The surface this nanobody covers runs from one face of a helix, across the edge of a strand, and into the neighboring loops, mixing charged, aromatic and aliphatic side chains. It belongs to a BolA family transcriptional regulator from a Legionellales bacterium.

The target sequence: MIDPRITALKDKLNSAFKPSFLDIIDDSHLHVGHAGAEDNKLHITIRIKAKALDNLKRIQQHKMIYSSMSKEIESHFHAISITIL

The starting nanobody: QVQLQESGGGLVQPGGSLRLSCAASGFTDSIMVMGWFRQAPGKEREFVAASNLAAGITNYADSVKGRFTISTDNAKNTVYLQMNSLNSGDTAVYYCAAGDRDIWLPSRRSYFDYWGQGTQVTVSS

Folding the sequences together gives this model.
Amino acid sequence: MIDPRITALKDKLNSAFKPSFLDIIDDSHLHVGHAGAEDNKLHITIRIKAKALDNLKRIQQHKMIYSSMSKEIESHFHAISITIL
Amino acid sequence: QVQLQESGGGLVQPGGSLRLSCAASGFTDSIMVMGWFRQAPGKEREFVAASNLAAGITNYADSVKGRFTISTDNAKNTVYLQMNSLNSGDTAVYYCAAGDRDIWLPSRRSYFDYWGQGTQVTVSS
């Protein structure tokens, strides 16, 4: 079962970038037990390849990804790692 | 090979102000977060302030909120810490830190990969 917060982010990134590759890995299980989360926020890795991100400096790629996210979506994540393919 | 060099430390009277600078050199295109930590004698290194450079978000320790301001000059790969209303509890070695990982709200030492050598701030009584 995929966390709805991850589905929402995936939909947002698909719409914003039309990527040729997009995967979002939920790393949160490595930090919490079966009973719950320490801060109820996700730890994720975004793996993405999109033409809009090609030939940009890494900081600019990350800025574009963050600017596509709403403040509500931002509140669901504690740590975000981004890998541009 | 990111190298960080702090400057601006010194001796200051209680209630005074000081501005720290930290210049990054080397392969700085990888830097995603920058910030400041401090360590008083006999204490563990503690978080002071940090910025996520991509998101433009800043984070502060509760003990410095309203007194300290972090800012950046991206063109110079430089981060600043403006410290106002200093008191004896602020006496410490201040370390500049930078990290390659895109951490939304950076606050933990483990989020930072590169460290400066530190600059002493002493608030005289």

Residues are numbered sequentially along each chain, not by an antibody scheme. All the structures here, and every shift in binding, come from computation rather than experiment. Each candidate is built on the running best and compared with it.

What does D29E, in the nanobody's CDR1, do? It is predicted to leave binding about the same. The substitution lengthens an acidic side chain, but neither version settles into a reliable position on the target, so there are no contacts to compare.

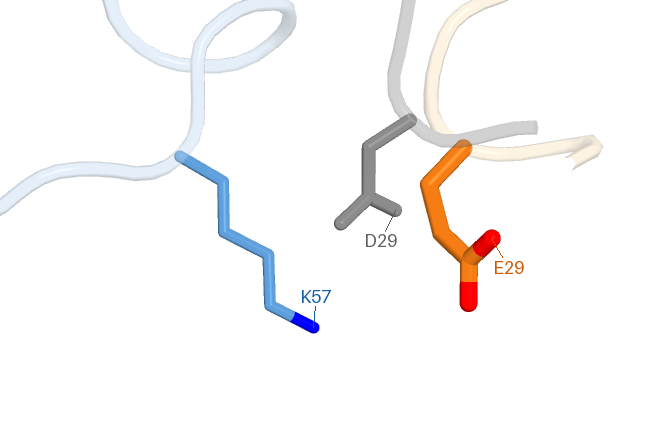
D29E near target K57, with the old side chain in gray, the new one in orange and target residues in blue. These views use one predicted model apiece and draw its polar contacts as dashes; the discussion ignores those that don't recur across predictions.

How about D29N? Predicted binding again holds steady. An amide removes the charge while keeping the size, and the nanobody's placement stays uncertain.

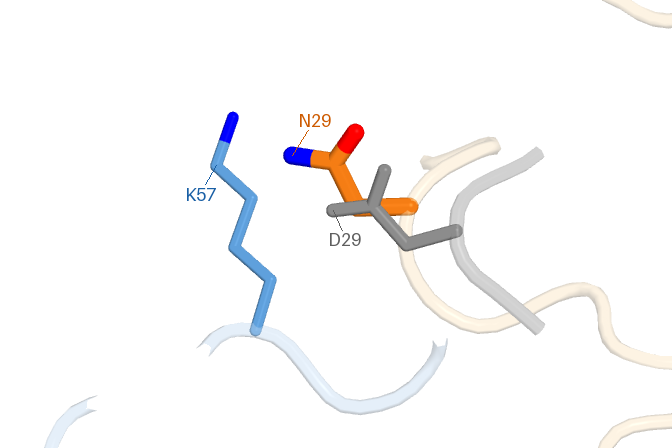
D29N, shown with target K57.

What happens with D102S in CDR3? No real change in binding is predicted. With no trustworthy pose before or after, this says little about the aspartate's worth, and the starting design remains the running best.

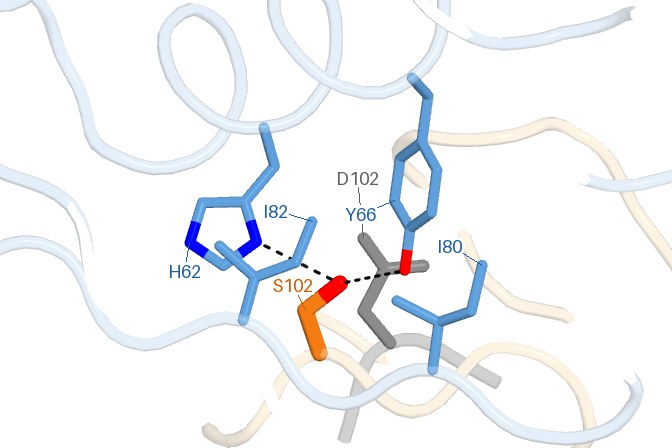
D102S among target H62, Y66, I80 and I82.

And L105S, further along CDR3? This candidate is predicted to boost binding and becomes the running best. A credible pose emerges, with the backbone of S105 hydrogen-bonded to that of target H78. Since the bond uses no side-chain atoms, serine may help simply by leaving room for the chains to meet.

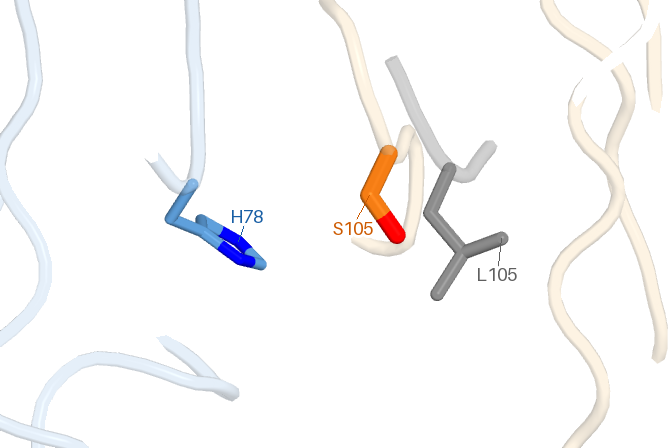
L105S beside target H78.

How does A54M fare in CDR2? It is predicted to diminish binding. The alanine nestles against H62 and Y66 on the target helix, whereas methionine leaves the pose uncertain again. The longer side chain probably does not fit, so alanine stays.

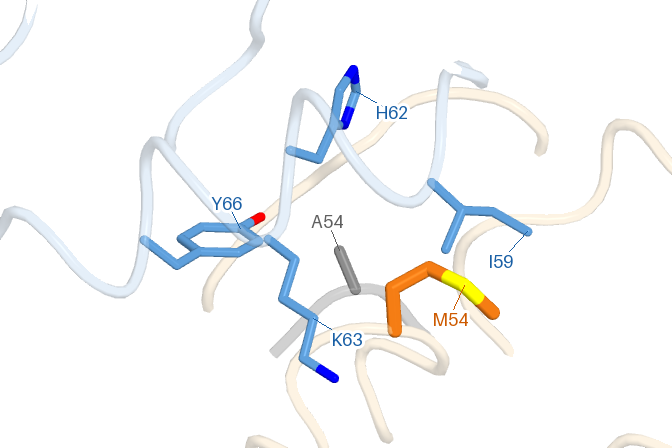
A54M facing target I59, H62, K63 and Y66.

What comes of W104F in CDR3? The prediction is a large boost in binding, making this the running best. Tryptophan lies against target Y66, I73 and I80, while phenylalanine keeps Y66 and I73 but lets go of I80. The backbone bond from S105 to target H78 also disappears. These losses do not explain the gain, though the smaller ring may sit more comfortably.

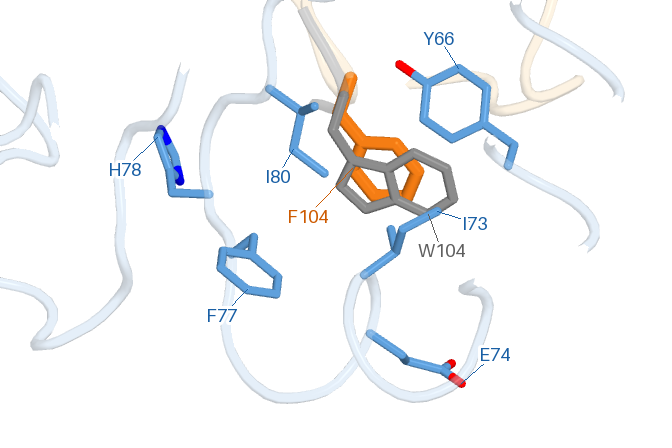
W104F with target Y66, I73, I80 and nearby residues.

What about A54G+Y111T, in CDR2 and CDR3? Together they are predicted to diminish binding sharply. Glycine gives up alanine's contact with target H62 and Y66 and only grazes I59, K63 and Y66, while threonine loses tyrosine's faint touch on target H31. Elsewhere, nanobody I57 meets target E74, and nanobody R108 leaves target H34. Losing alanine's methyl group is a plausible cost, but the two substitutions cannot be separated.

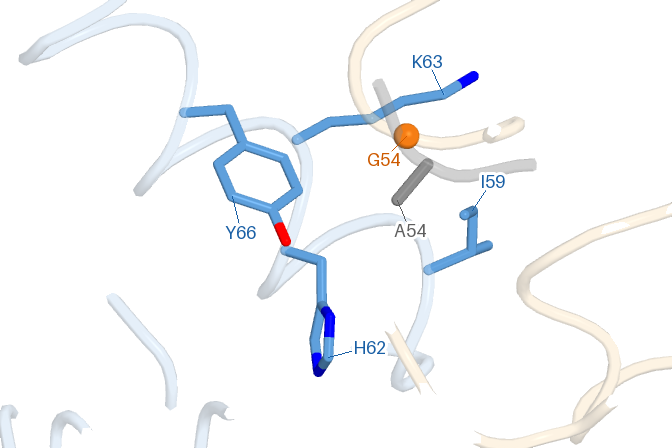
A54G against target I59, H62, K63 and Y66.

Where does S30G+R108Q, in CDR1 and CDR3, lead? This pair is predicted to greatly diminish binding. Serine only brushes target R58, whereas glycine forms a backbone hydrogen bond to it. Glutamine keeps arginine's contact with target H34 and adds a hydrogen bond. The new bonds cannot account for the drop, and neither substitution can be singled out.

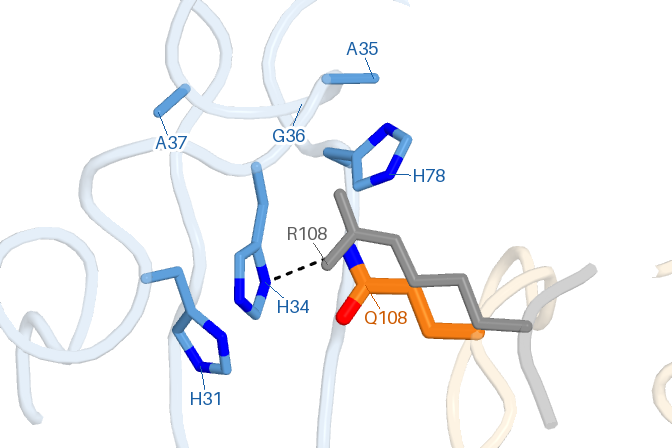
R108Q with target H31, H34, H78 and neighboring residues.

What is the effect of L53R in CDR2? A steep fall in binding is predicted. Both side chains merely skim target I59 and K63, but nanobody R108 loses contact with target H34. A positive charge near K63 may be unwelcome, although the contacts do not settle the cause.

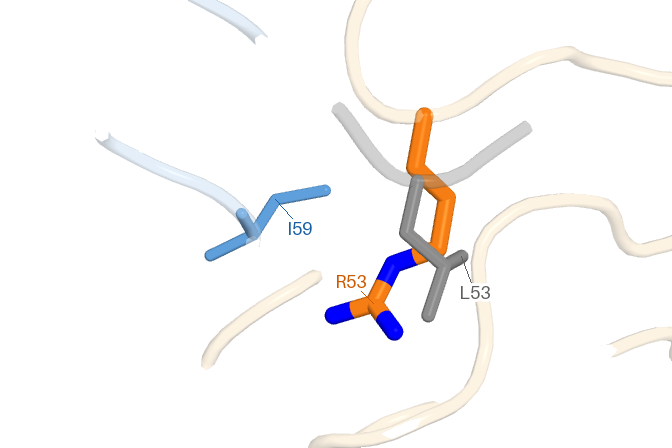
L53R next to target I59.

How does R108L do? It is predicted to diminish binding by a wide margin. Arginine rests against target H34, while leucine finds no lasting partner, and a new contact between nanobody A54 and target K63 does not compensate. This isolates position 108 and suggests that arginine's reach or charge matters.

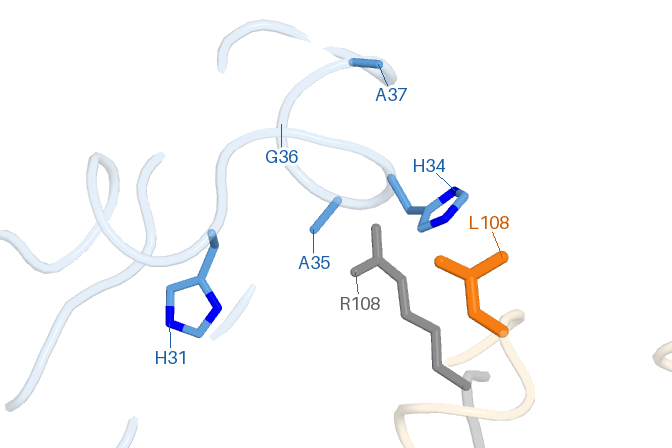
R108L by target H31, H34, A35, G36 and A37.

What follows from S105Y in CDR3? The candidate is predicted to diminish binding. Serine now has only a glancing contact with target H78, and tyrosine presses its ring against it. Since serine also outranks leucine here, the position seems to favor a small side chain over extra contact.

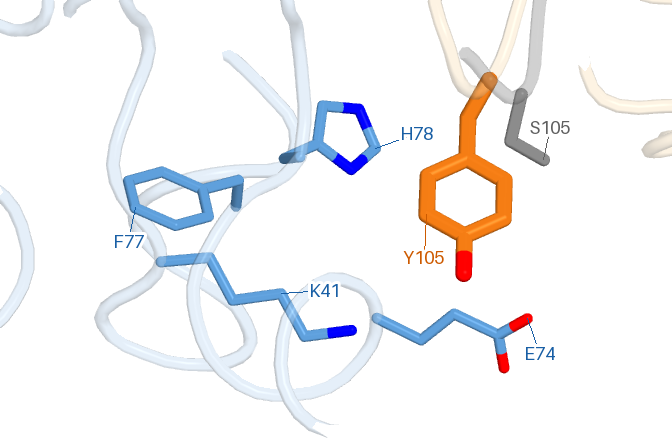
S105Y with target K41, E74, F77 and H78.

And M32K+R108E, in CDR1 and CDR3? Predicted binding drops heavily. Beforehand, methionine lies across target R58, I59 and H62, and arginine meets target H34. Afterward, the nanobody has no dependable pose. Lysine brings a positive charge toward R58 and glutamate reverses the charge at 108, so either could be responsible. The W104F design is still the running best.

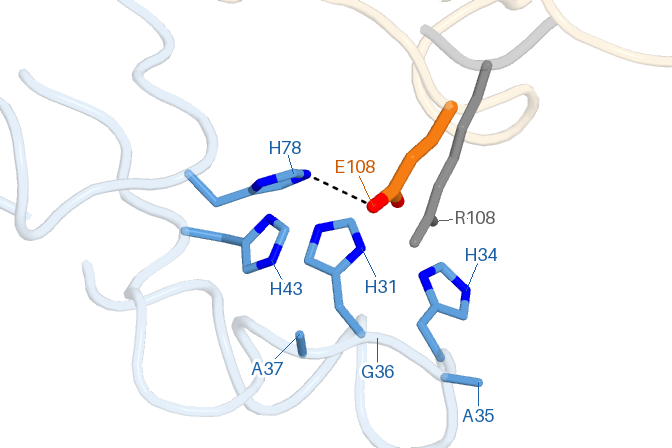
R108E near target H31, H34, H43 and H78.

What does I57K do in CDR2? It is predicted to boost binding and is carried forward. Neither side chain holds on to the target. Nanobody A54 gains contact with target K63 and nanobody R108 loses target H34, but the same shifts accompany R108L, so they do not explain the gain. They also suggest that arginine's value at 108 goes beyond touching H34.

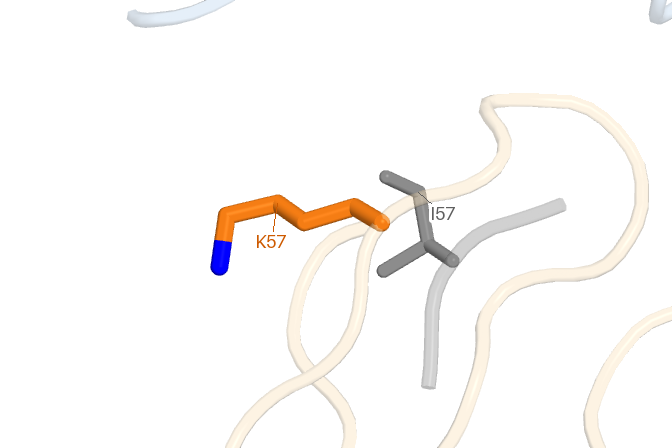
I57K, with no target residue close enough to draw.

How about G56D, next door? Binding is predicted to be essentially unchanged. Neither glycine nor aspartate engages the target consistently, which may be why the added charge matters so little. The running best keeps its glycine.

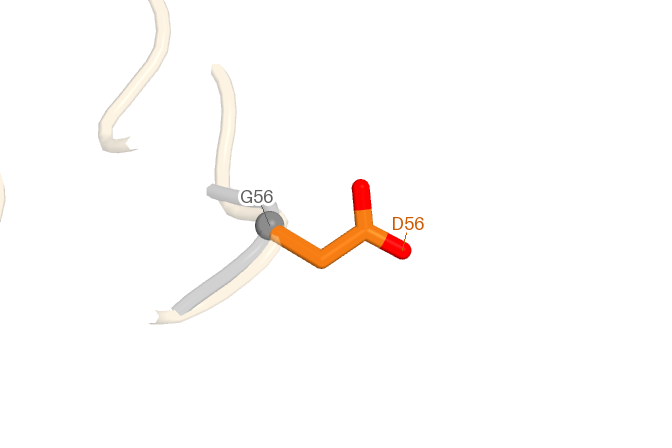
G56D, with no target residues in drawing range.

What happens with D29N+S30D in CDR1? The pair is predicted to boost binding and becomes the running best. Position 29 loses a faint contact with the target's K57. At position 30, aspartate keeps the backbone hydrogen bond that serine now makes to target R58 and adds a salt bridge to it. That charge pairing is the likeliest reason, though S30D is never tested alone.

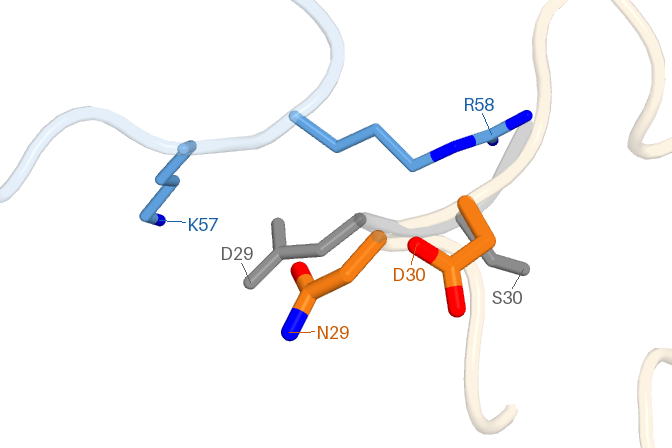
S30D and D29N with target K57 and R58.

What about R101S in CDR3? It is predicted to diminish binding substantially. Both residues only graze target R58, but their neighbors shift. Nanobody D102 loses its hydrogen bonds to target H62 and Y66, along with its packing against Y66. It instead bonds to the backbone of target I82, while nanobody F104 gains contact with target A79 and I80. Arginine may therefore act indirectly, holding the loop so that D102 reaches the helix.

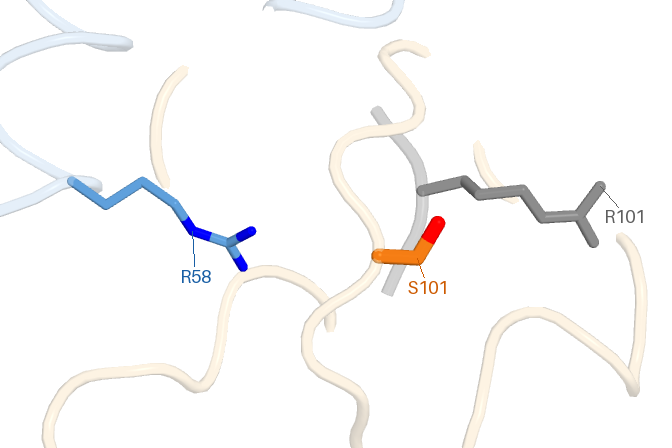
R101S alongside target R58.

The best design overall carries D29N+S30D+I57K+W104F+L105S. It is predicted to bind far better than the start, with moderate confidence in the modelled interface.

Its sequence: QVQLQESGGGLVQPGGSLRLSCAASGFTNDIMVMGWFRQAPGKEREFVAASNLAAGKTNYADSVKGRFTISTDNAKNTVYLQMNSLNSGDTAVYYCAAGDRDIFSPSRRSYFDYWGQGTQVTVSS

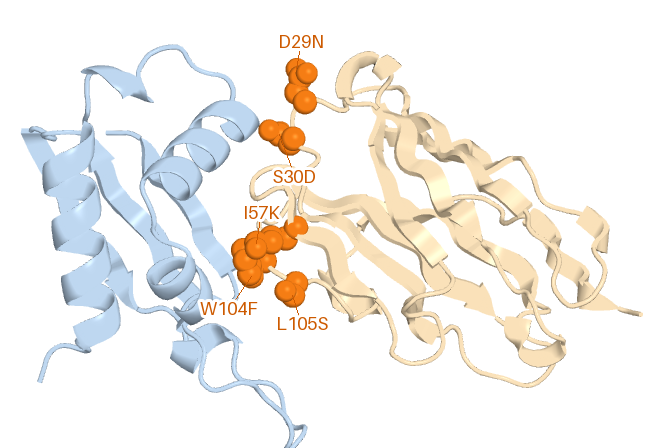
The whole final complex, with the target in pale blue, the nanobody in pale orange and the side chains that differ from the start as orange spheres.

So what does this target want? Along its helix, the predictions favor an acidic partner for R58 and modest nonpolar side chains beside it. Nanobody D30 supplies the salt bridge, and both D30 and D100 make backbone hydrogen bonds to R58. Nanobody M32 covers target R58, I59 and H62, while A54 fits against H62 and Y66, and A55 against Y66.

CDR3 links the helix to the strand and the adjoining loop. Its D102 hydrogen-bonds to target H62 and Y66 and pairs backbones with I80. Its F104, preferred over tryptophan, lies against target Y66 and E74 and pairs backbones with H78, which nanobody I103 and Y111 also contact.

Around that core, the predictions favor a small serine at nanobody position 105, lysine at 57, and the original arginines at 101 and 108, even though these make little direct contact. They argue against bulk at 54 or 105, arginine at 53 and, less certainly because they are tested only in pairs, lysine at 32 and glycine at 54.